A minibinder against a Bacillales histidine kinase

The target is a histidine kinase from Bacillales, possibly just one domain of it. The site is a largely helical surface with adjoining loops, where hydrophobic side chains lie among charged and polar ones.

Target sequence: MSVVNLVPFCQTILKQMKQVDKREISLHYEESPILILADELKIKQVIIILLDNAIKYSHDKIDVFLDKNGDNVIVRIKDYGIGIPQEEIKNIFERFYRVDKARSRKTGGSGLGLYIAKSIMKLHKGEIKIKSKQGEGTEVELILSASLEF

Starting binder, 69 residues: DDDDYDDGLSDVLEFRLVYRMLDAFDDAADDGGEISPADRDEFRDQFRWYLDHGEISQENYDLLREIIN

Structure prediction before any mutation:
Amino acid sequence: MSVVNLVPFCQTILKQMKQVDKREISLHYEESPILILADELKIKQVIIILLDNAIKYSHDKIDVFLDKNGDNVIVRIKDYGIGIPQEEIKNIFERFYRVDKARSRKTGGSGLGLYIAKSIMKLHKGEIKIKSKQGEGTEVELILSASLEF
Amino acid sequence: DDDDYDDGLSDVLEFRLVYRMLDAFDDAADDGGEISPADRDEFRDQFRWYLDHGEISQENYDLLREIIN
Repeated sequence: MSVVNLVPFCQTILKQMKQVDKREISLHYEESPILILADELKIKQVIIILLDNAIKYSHDKIDVFLDKNGDNVIVRIKDYGIGIPQEEIKNIFERFYRVDKARSRKTGGSGLGLYIAKSIMKLHKGEIKIKSKQGEGTEVELILSASLEF
Repeated sequence: DDDDYDDGLSDVLEFRLVYRMLDAFDDAADDGGEISPADRDEFRDQFRWYLDHGEISQENYDLLREIIN
């Protein structure tokens, strides 16, 4: 665990992603620095999982937002893709869960990636939440405690 | 050389590889989440090859092995 400034951290990740993917991904923040206590590589893996998920299920830009709200730091990854039906959201983080059970072979699974992301967030005593509307896109929200001295 | 841990493009490539391997496993599994013994062996061999050639870390190899059993 180390102190991570999310602003340059995410800037670097997005720069690196642009070297290996053509998707337009934009970073948005209103303050800097934004500090968390985290295992840097594990949080990077979460962000990459969520970006690849957004790339898989969308065709347009992807927006990443960094916010600090009181004692919480919030990372949001927004795509404008197919979205997730409301009734499926409670199960999307389960191991081996599939959203389209009628045509599971065609939709593939993304539940293993989200399951791993949730596991890493739990190790950081954080939360991962999804806001989605079918046909409008998906926003995944990572919630972490602000860095605490002492 | 070995002390330059912000070789961050290699981390991105590894984590994208892990995501794609998980996605491939999901695609190979049937509706019940089961995978054939032959496909399971192929995934195990592939994970081992990536580990042996430095494409994935030991931690991510162990993670992938836990998931596919």

The complexes described here are models, and every binding outcome is a prediction drawn from them, not a measurement. Each variant is built on and compared with the template, the best design so far. Mutations are always in the binder.

Variant 1. Asp11→Lys + Leu13→Arg + Tyr19→Asn + Leu63→Met. Initially, Asp11 forms a salt bridge with target Lys44, Leu13 touches Val20, Tyr19 meets Ile49 and Asp52 and hydrogen-bonds to Asn53, and Leu63 rests on Ile116. With these mutations, predicted binding improves, and the variant becomes the template. Lys11 moves to target Leu41, Asn19 keeps Ile49 and hydrogen-bonds to Asp52, and Arg13 and Met63 retain their predecessors' partners. The new hydrogen bond may help, but no mutation can be credited alone.

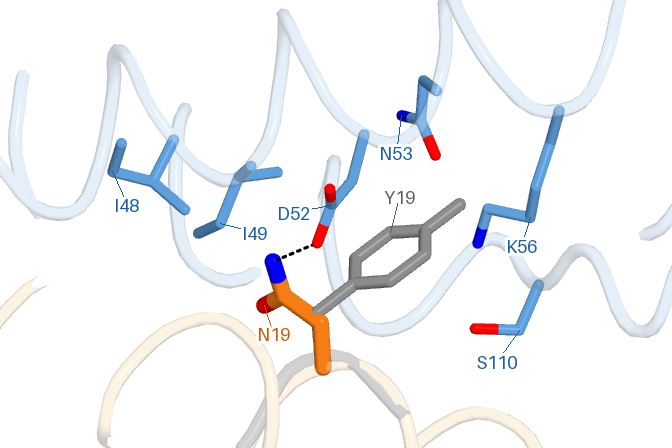
Tyr19→Asn near target Ile49, Asp52 and Asn53, with the old side chain gray, the new one orange and target residues blue. Throughout, dashed lines are the polar contacts of just the one model drawn; a bond that most other predictions lack is treated as absent in the text.

Variant 2. Tyr5→Asp + Leu9→Asp + Arg13→Leu + Asn19→Tyr. Tyr5 has no steady contact, while Leu9 lies against target Gln16 and Gln19, Arg13 against Val20, and Asn19 against Ile49 and Asp52. Predicted binding after these mutations is much weaker. The binder cannot be placed with confidence, so no new contacts can be read. Since Leu13 and Tyr19 both occur in the starting design, suspicion falls on the aspartates, particularly the one replacing a packed leucine.

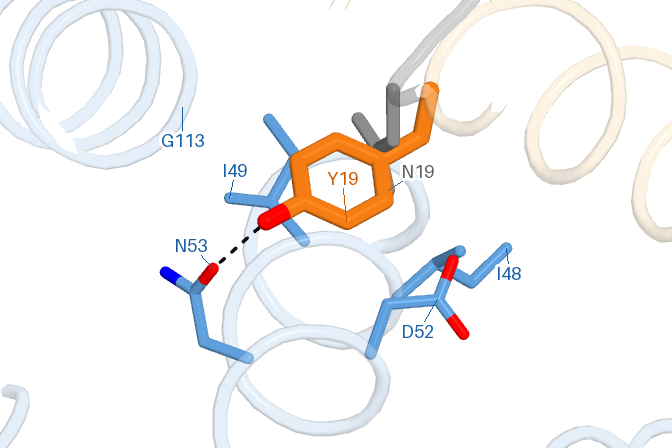
Asn19→Tyr with target Ile49, Asp52 and Asn53.

Variant 3. Val12→Ala. Val12, in the binder's first helix, sits among target Gln16, Met17 and Ile48. If this mutation is engineered into the binder, the target is expected to find it a far looser partner. Ala12 only grazes Gln16, Lys44 and Ile48. Removing two methyl groups probably leaves a hydrophobic hollow underfilled.

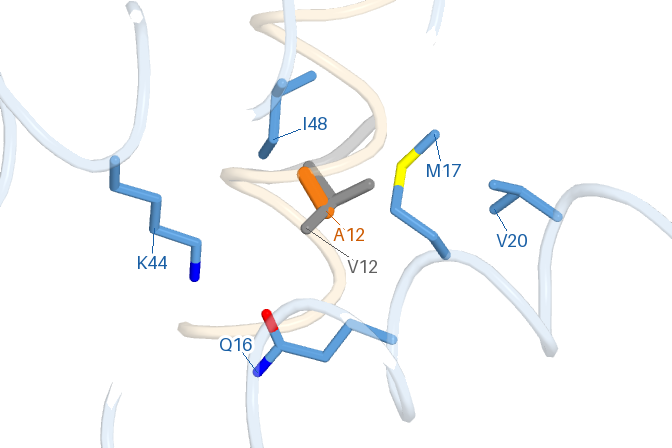
Val12→Ala with target Gln16, Met17 and Ile48.

Variant 4. Tyr5→Asn. Tyr5, early in the first helix, has no lasting hold on the target. With Asn there, modeled binding holds about steady, and the template stays. Asn5 merely brushes target Gln16, so one largely unengaged side chain seems to replace another.

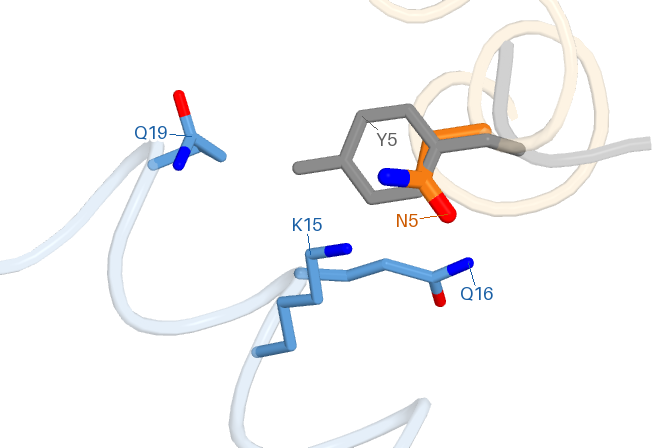
Tyr5→Asn with target Lys15, Gln16 and Gln19.

Variant 5. Tyr5→Phe. The same unengaged tyrosine loses only its hydroxyl. Predicted binding after this mutation is stronger, and the variant becomes the template. Phe5 lies against target Lys15, Gln16 and Gln19, and its backbone hydrogen-bonds to Gln16. Without a hydroxyl to keep solvated, the ring may settle more readily on the carbon stretches of these polar side chains.

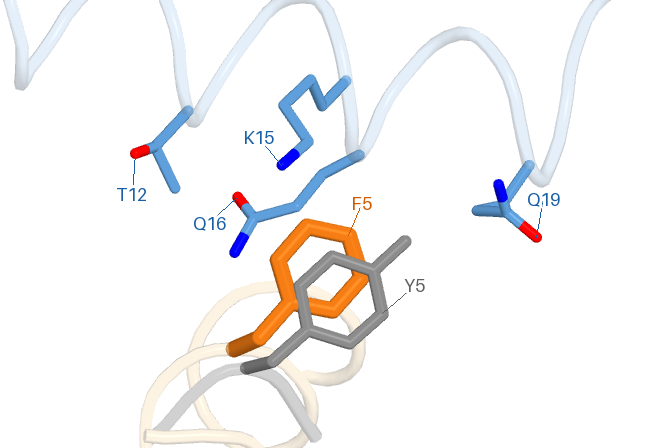
Tyr5→Phe with target Thr12, Lys15, Gln16 and Gln19.

Variant 6. Asn19→Asp. Asn19 touches target Ile49 and hydrogen-bonds to Asp52. Given this mutation, the binder is predicted to be a much looser partner. Asp19 gains a salt bridge with target Lys56 but puts a negative charge beside Asp52. Binder Arg16 also stops packing against Asp52, and Leu22 leaves Ile116. Repulsion between the carboxylates likely outweighs the new bridge.

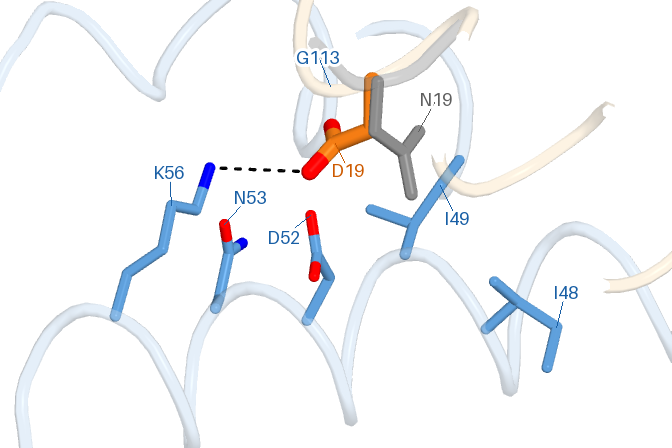
Asn19→Asp with target Ile49, Asp52 and Lys56.

Variant 7. Phe5→Glu + Leu9→Ile + Asp26→Ala + Ile68→Val. Phe5 covers target Lys15, Gln16 and Gln19, Leu9 shares both glutamines, Asp26 touches Leu112, and Ile68 has no steady partner. With this set, computed binding weakens sharply. Ile9 and Ala26 keep their positions' contacts and Val68 remains free, but Glu5 hardly reaches Lys15 and Gln16. Binder Val12 and Leu22 lose some packing, while Arg20 gains a salt bridge to target Asp52. Losing the ring is a plausible cause, though it is not isolated.

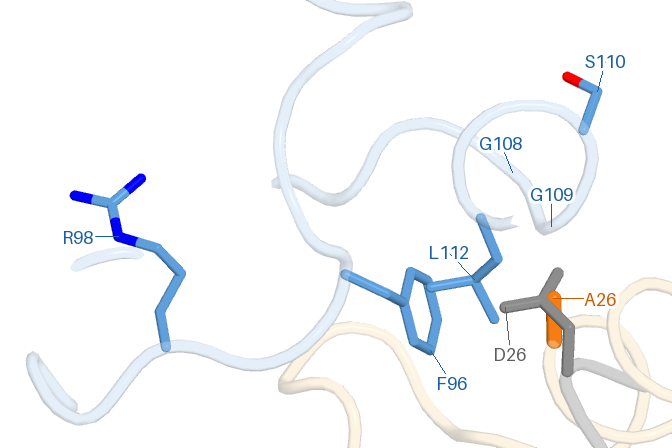
Asp26→Ala with target Phe96, Arg98 and Leu112.

Variant 8. Phe5→Leu + Lys11→Leu + Arg16→Gln + Ile67→Val. Phe5 spans target Lys15, Gln16 and Gln19, Lys11 touches Leu41, and Ile67 meets Arg95, Leu112 and Ile116. Arg16 rests on target Met17 and Val20, hydrogen-bonds to the Val20 backbone and forms salt bridges with Asp21 and Asp52. Binding after these mutations is predicted to be far weaker. Leu5 retains only Gln19, Leu11 keeps Leu41, and Val67 loses Ile116. The binder's Gln16 still touches Met17 and hydrogen-bonds to Asp52, but a neutral amide cannot form either salt bridge. That loss probably matters, although the thinner packing could too.

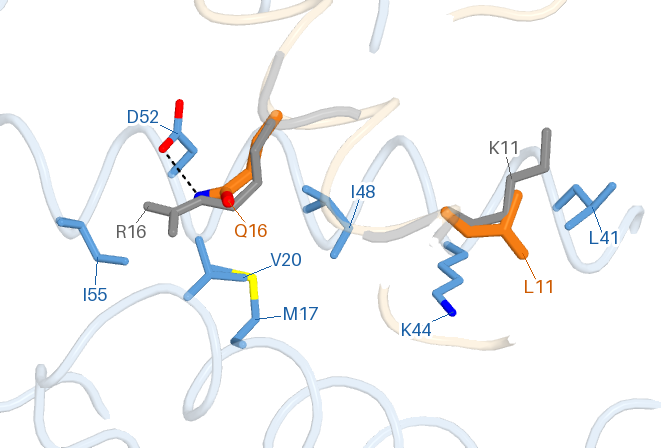
Arg16→Gln and Lys11→Leu with target Met17, Val20, Leu41 and Asp52.

Variant 9. Phe5→Val. The ring lies across target Lys15, Gln16 and Gln19. If valine takes its place, the target is expected to find the binder a looser partner. Val5 makes only glancing contact with Gln16. Hydrophobicity alone appears insufficient without the reach and breadth of the ring.

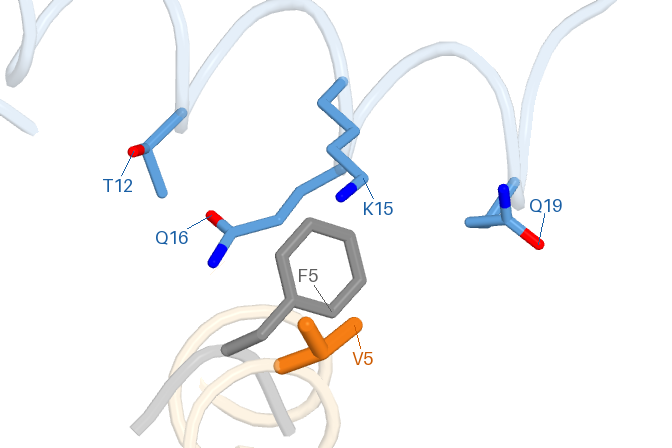
Phe5→Val with target Lys15, Gln16 and Gln19.

Variant 10. Asp31→Ser. Asp31, in the loop after the first helix, touches target Lys101. With serine, predicted binding is essentially unchanged, and the template stays. Ser31 scarcely meets Lys101, suggesting that neither this contact nor the charge contributes much.

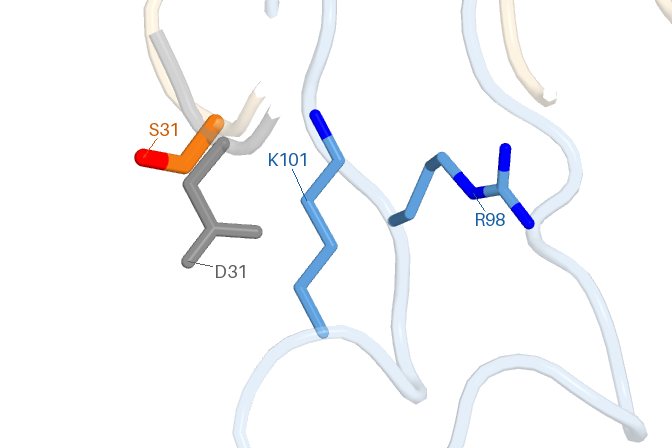
Asp31→Ser with target Arg98 and Lys101.

Variant 11. Gly8→Asp. Gly8, in the first helix, hydrogen-bonds through its backbone to target Lys44. Modeled binding after this mutation is weaker. The hydrogen bond survives, but no salt bridge forms, and binder Val12 loses target Met17. A side chain here may keep the helix from seating closely.

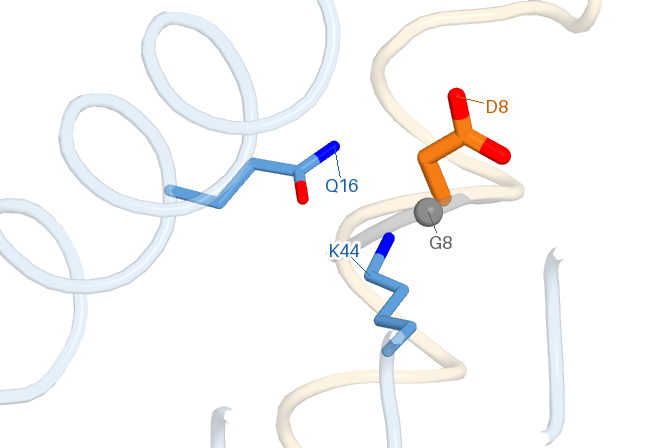
Gly8→Asp with target Gln16 and Lys44.

Variant 12. Gly8→Lys. The glycine bonded to target Lys44 now gives way to a long, positive side chain. With this mutation in place, the binder is predicted to be a far looser partner. Lys8 only skims target Gln16 and Lys44, and its backbone bond is gone, as are the Phe5 bond to Gln16 and the Val12 contact with Met17. Since both charges fare worse than glycine, crowding is the likely shared cause, perhaps compounded here by repulsion from Lys44.

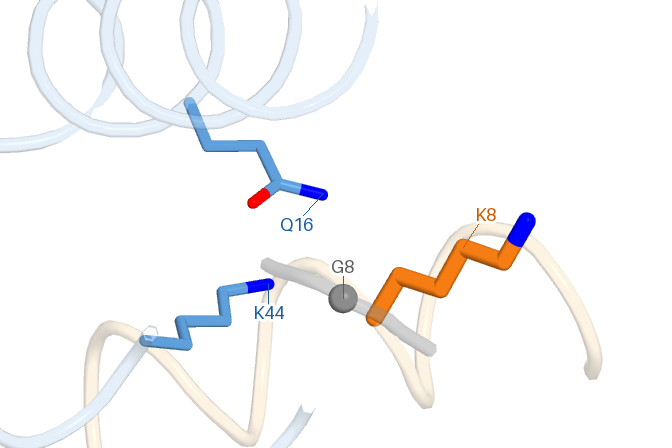
Gly8→Lys with target Gln16 and Lys44.

Variant 13. Leu22→Met. Leu22, in the first helix, rests on target Leu112 and Ile116. With methionine, computed binding holds roughly steady, and the template stays. Met22 keeps Leu112 and trades Ile116 for Gly113. This patch seems to accept either hydrophobic shape.

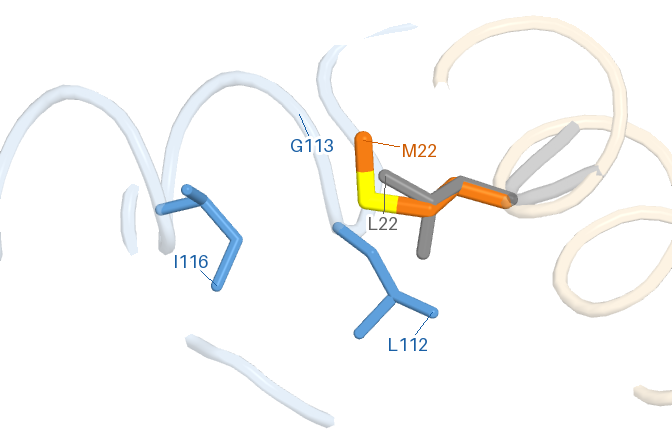
Leu22→Met with target Leu112, Gly113 and Ile116.

Variant 14. Asp31→Glu. The loop aspartate touching target Lys101 is lengthened by one carbon. Predicted binding after this mutation is about the same, and it is not carried forward. Glu31 leaves Lys101 and just brushes target Phe96. As with serine, the position appears peripheral.

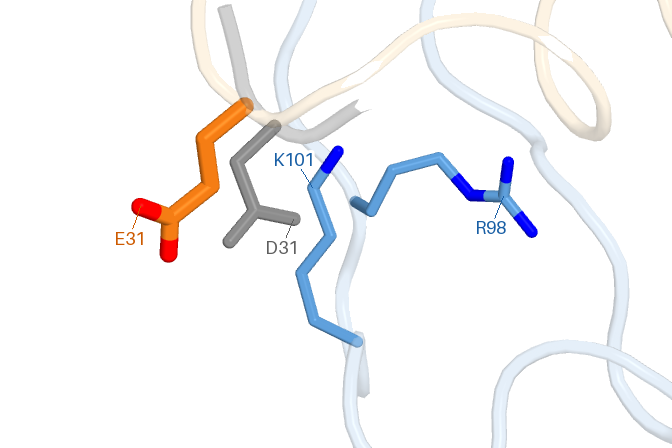
Asp31→Glu with target Arg98 and Lys101.

Variant 15. Phe15→Val + Asp27→Thr + Asp30→Glu + Glu59→Arg. Phe15 lies against target Lys44, Gln45 and Ile48, the aspartates have no steady partners, and Glu59, in the third helix, forms a salt bridge with Lys42. If these mutations are introduced, the target is expected to find the binder a much looser partner. Val15 loses Lys44, Thr27 and Glu30 graze Arg98, and Arg59 brings a like charge near Lys42. Among other shifts, binder Asn60 loses its hydrogen bond to target Gln45. Reduced packing and the charge reversal could both contribute.

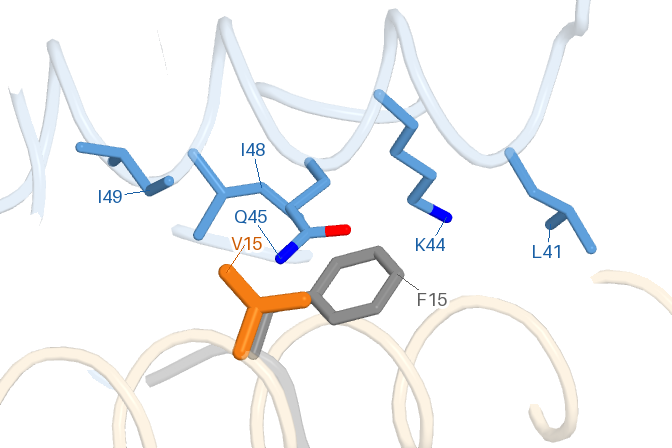
Phe15→Val with target Lys44, Gln45 and Ile48.

Variant 16. Lys11→Arg + Phe15→Val + Asp30→Ser + Asn60→Thr. Lys11 touches target Leu41, Phe15 covers Lys44, Gln45 and Ile48, Asp30 is free, and Asn60 hydrogen-bonds to Gln45. With these mutations, predicted binding weakens greatly. Arg11 shifts to Lys44 and hydrogen-bonds to Gln45, Val15 again loses Lys44, Ser30 skims Lys101, and Thr60 makes no steady contact. Both Val15 variants also lose the Asn19 contact with target Ile49, which points toward the missing ring without isolating it.

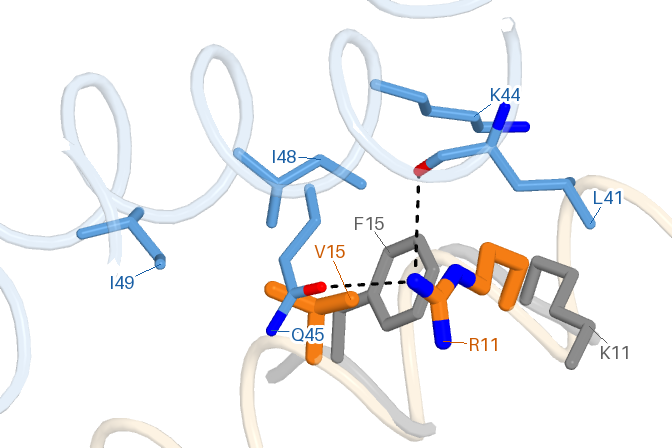
Phe15→Val and Lys11→Arg with target Leu41, Lys44, Gln45 and Ile48.

The best design overall is variant 5, carrying Tyr5→Phe + Asp11→Lys + Leu13→Arg + Tyr19→Asn + Leu63→Met. Its interface is confidently modeled, and its predicted binding is much stronger than the starting binder's.

Final sequence: DDDDFDDGLSKVREFRLVNRMLDAFDDAADDGGEISPADRDEFRDQFRWYLDHGEISQENYDMLREIIN

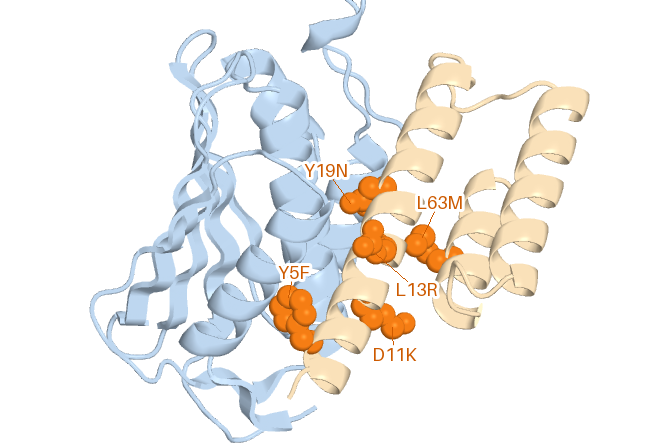
The final complex, with the target pale blue, the binder pale orange and side chains that differ from the start as orange spheres.

The predictions favor a binder whose first helix lies close against the target. Single mutations support phenylalanine at position 5 over target Lys15, Gln16 and Gln19, glycine at 8 beside Lys44, valine at 12 against Met17 and Ile48, and neutral asparagine at 19 beside Asp52. Position 22 takes leucine or methionine against target Leu112, and loop position 31 is forgiving.

Evidence from combined mutations is less certain, but favors keeping binder Leu9 against the target's glutamines, Phe15 over Ile48, and Arg16 between Asp21 and Asp52. In the third helix, it favors Glu59 opposite target Lys42, Asn60 at Gln45, and Ile67 on Leu112 and Ile116. The predictions argue against shrinking the side chains at 5, 12 and probably 15, adding a charged one at 8, or placing a negative charge next to target Asp52.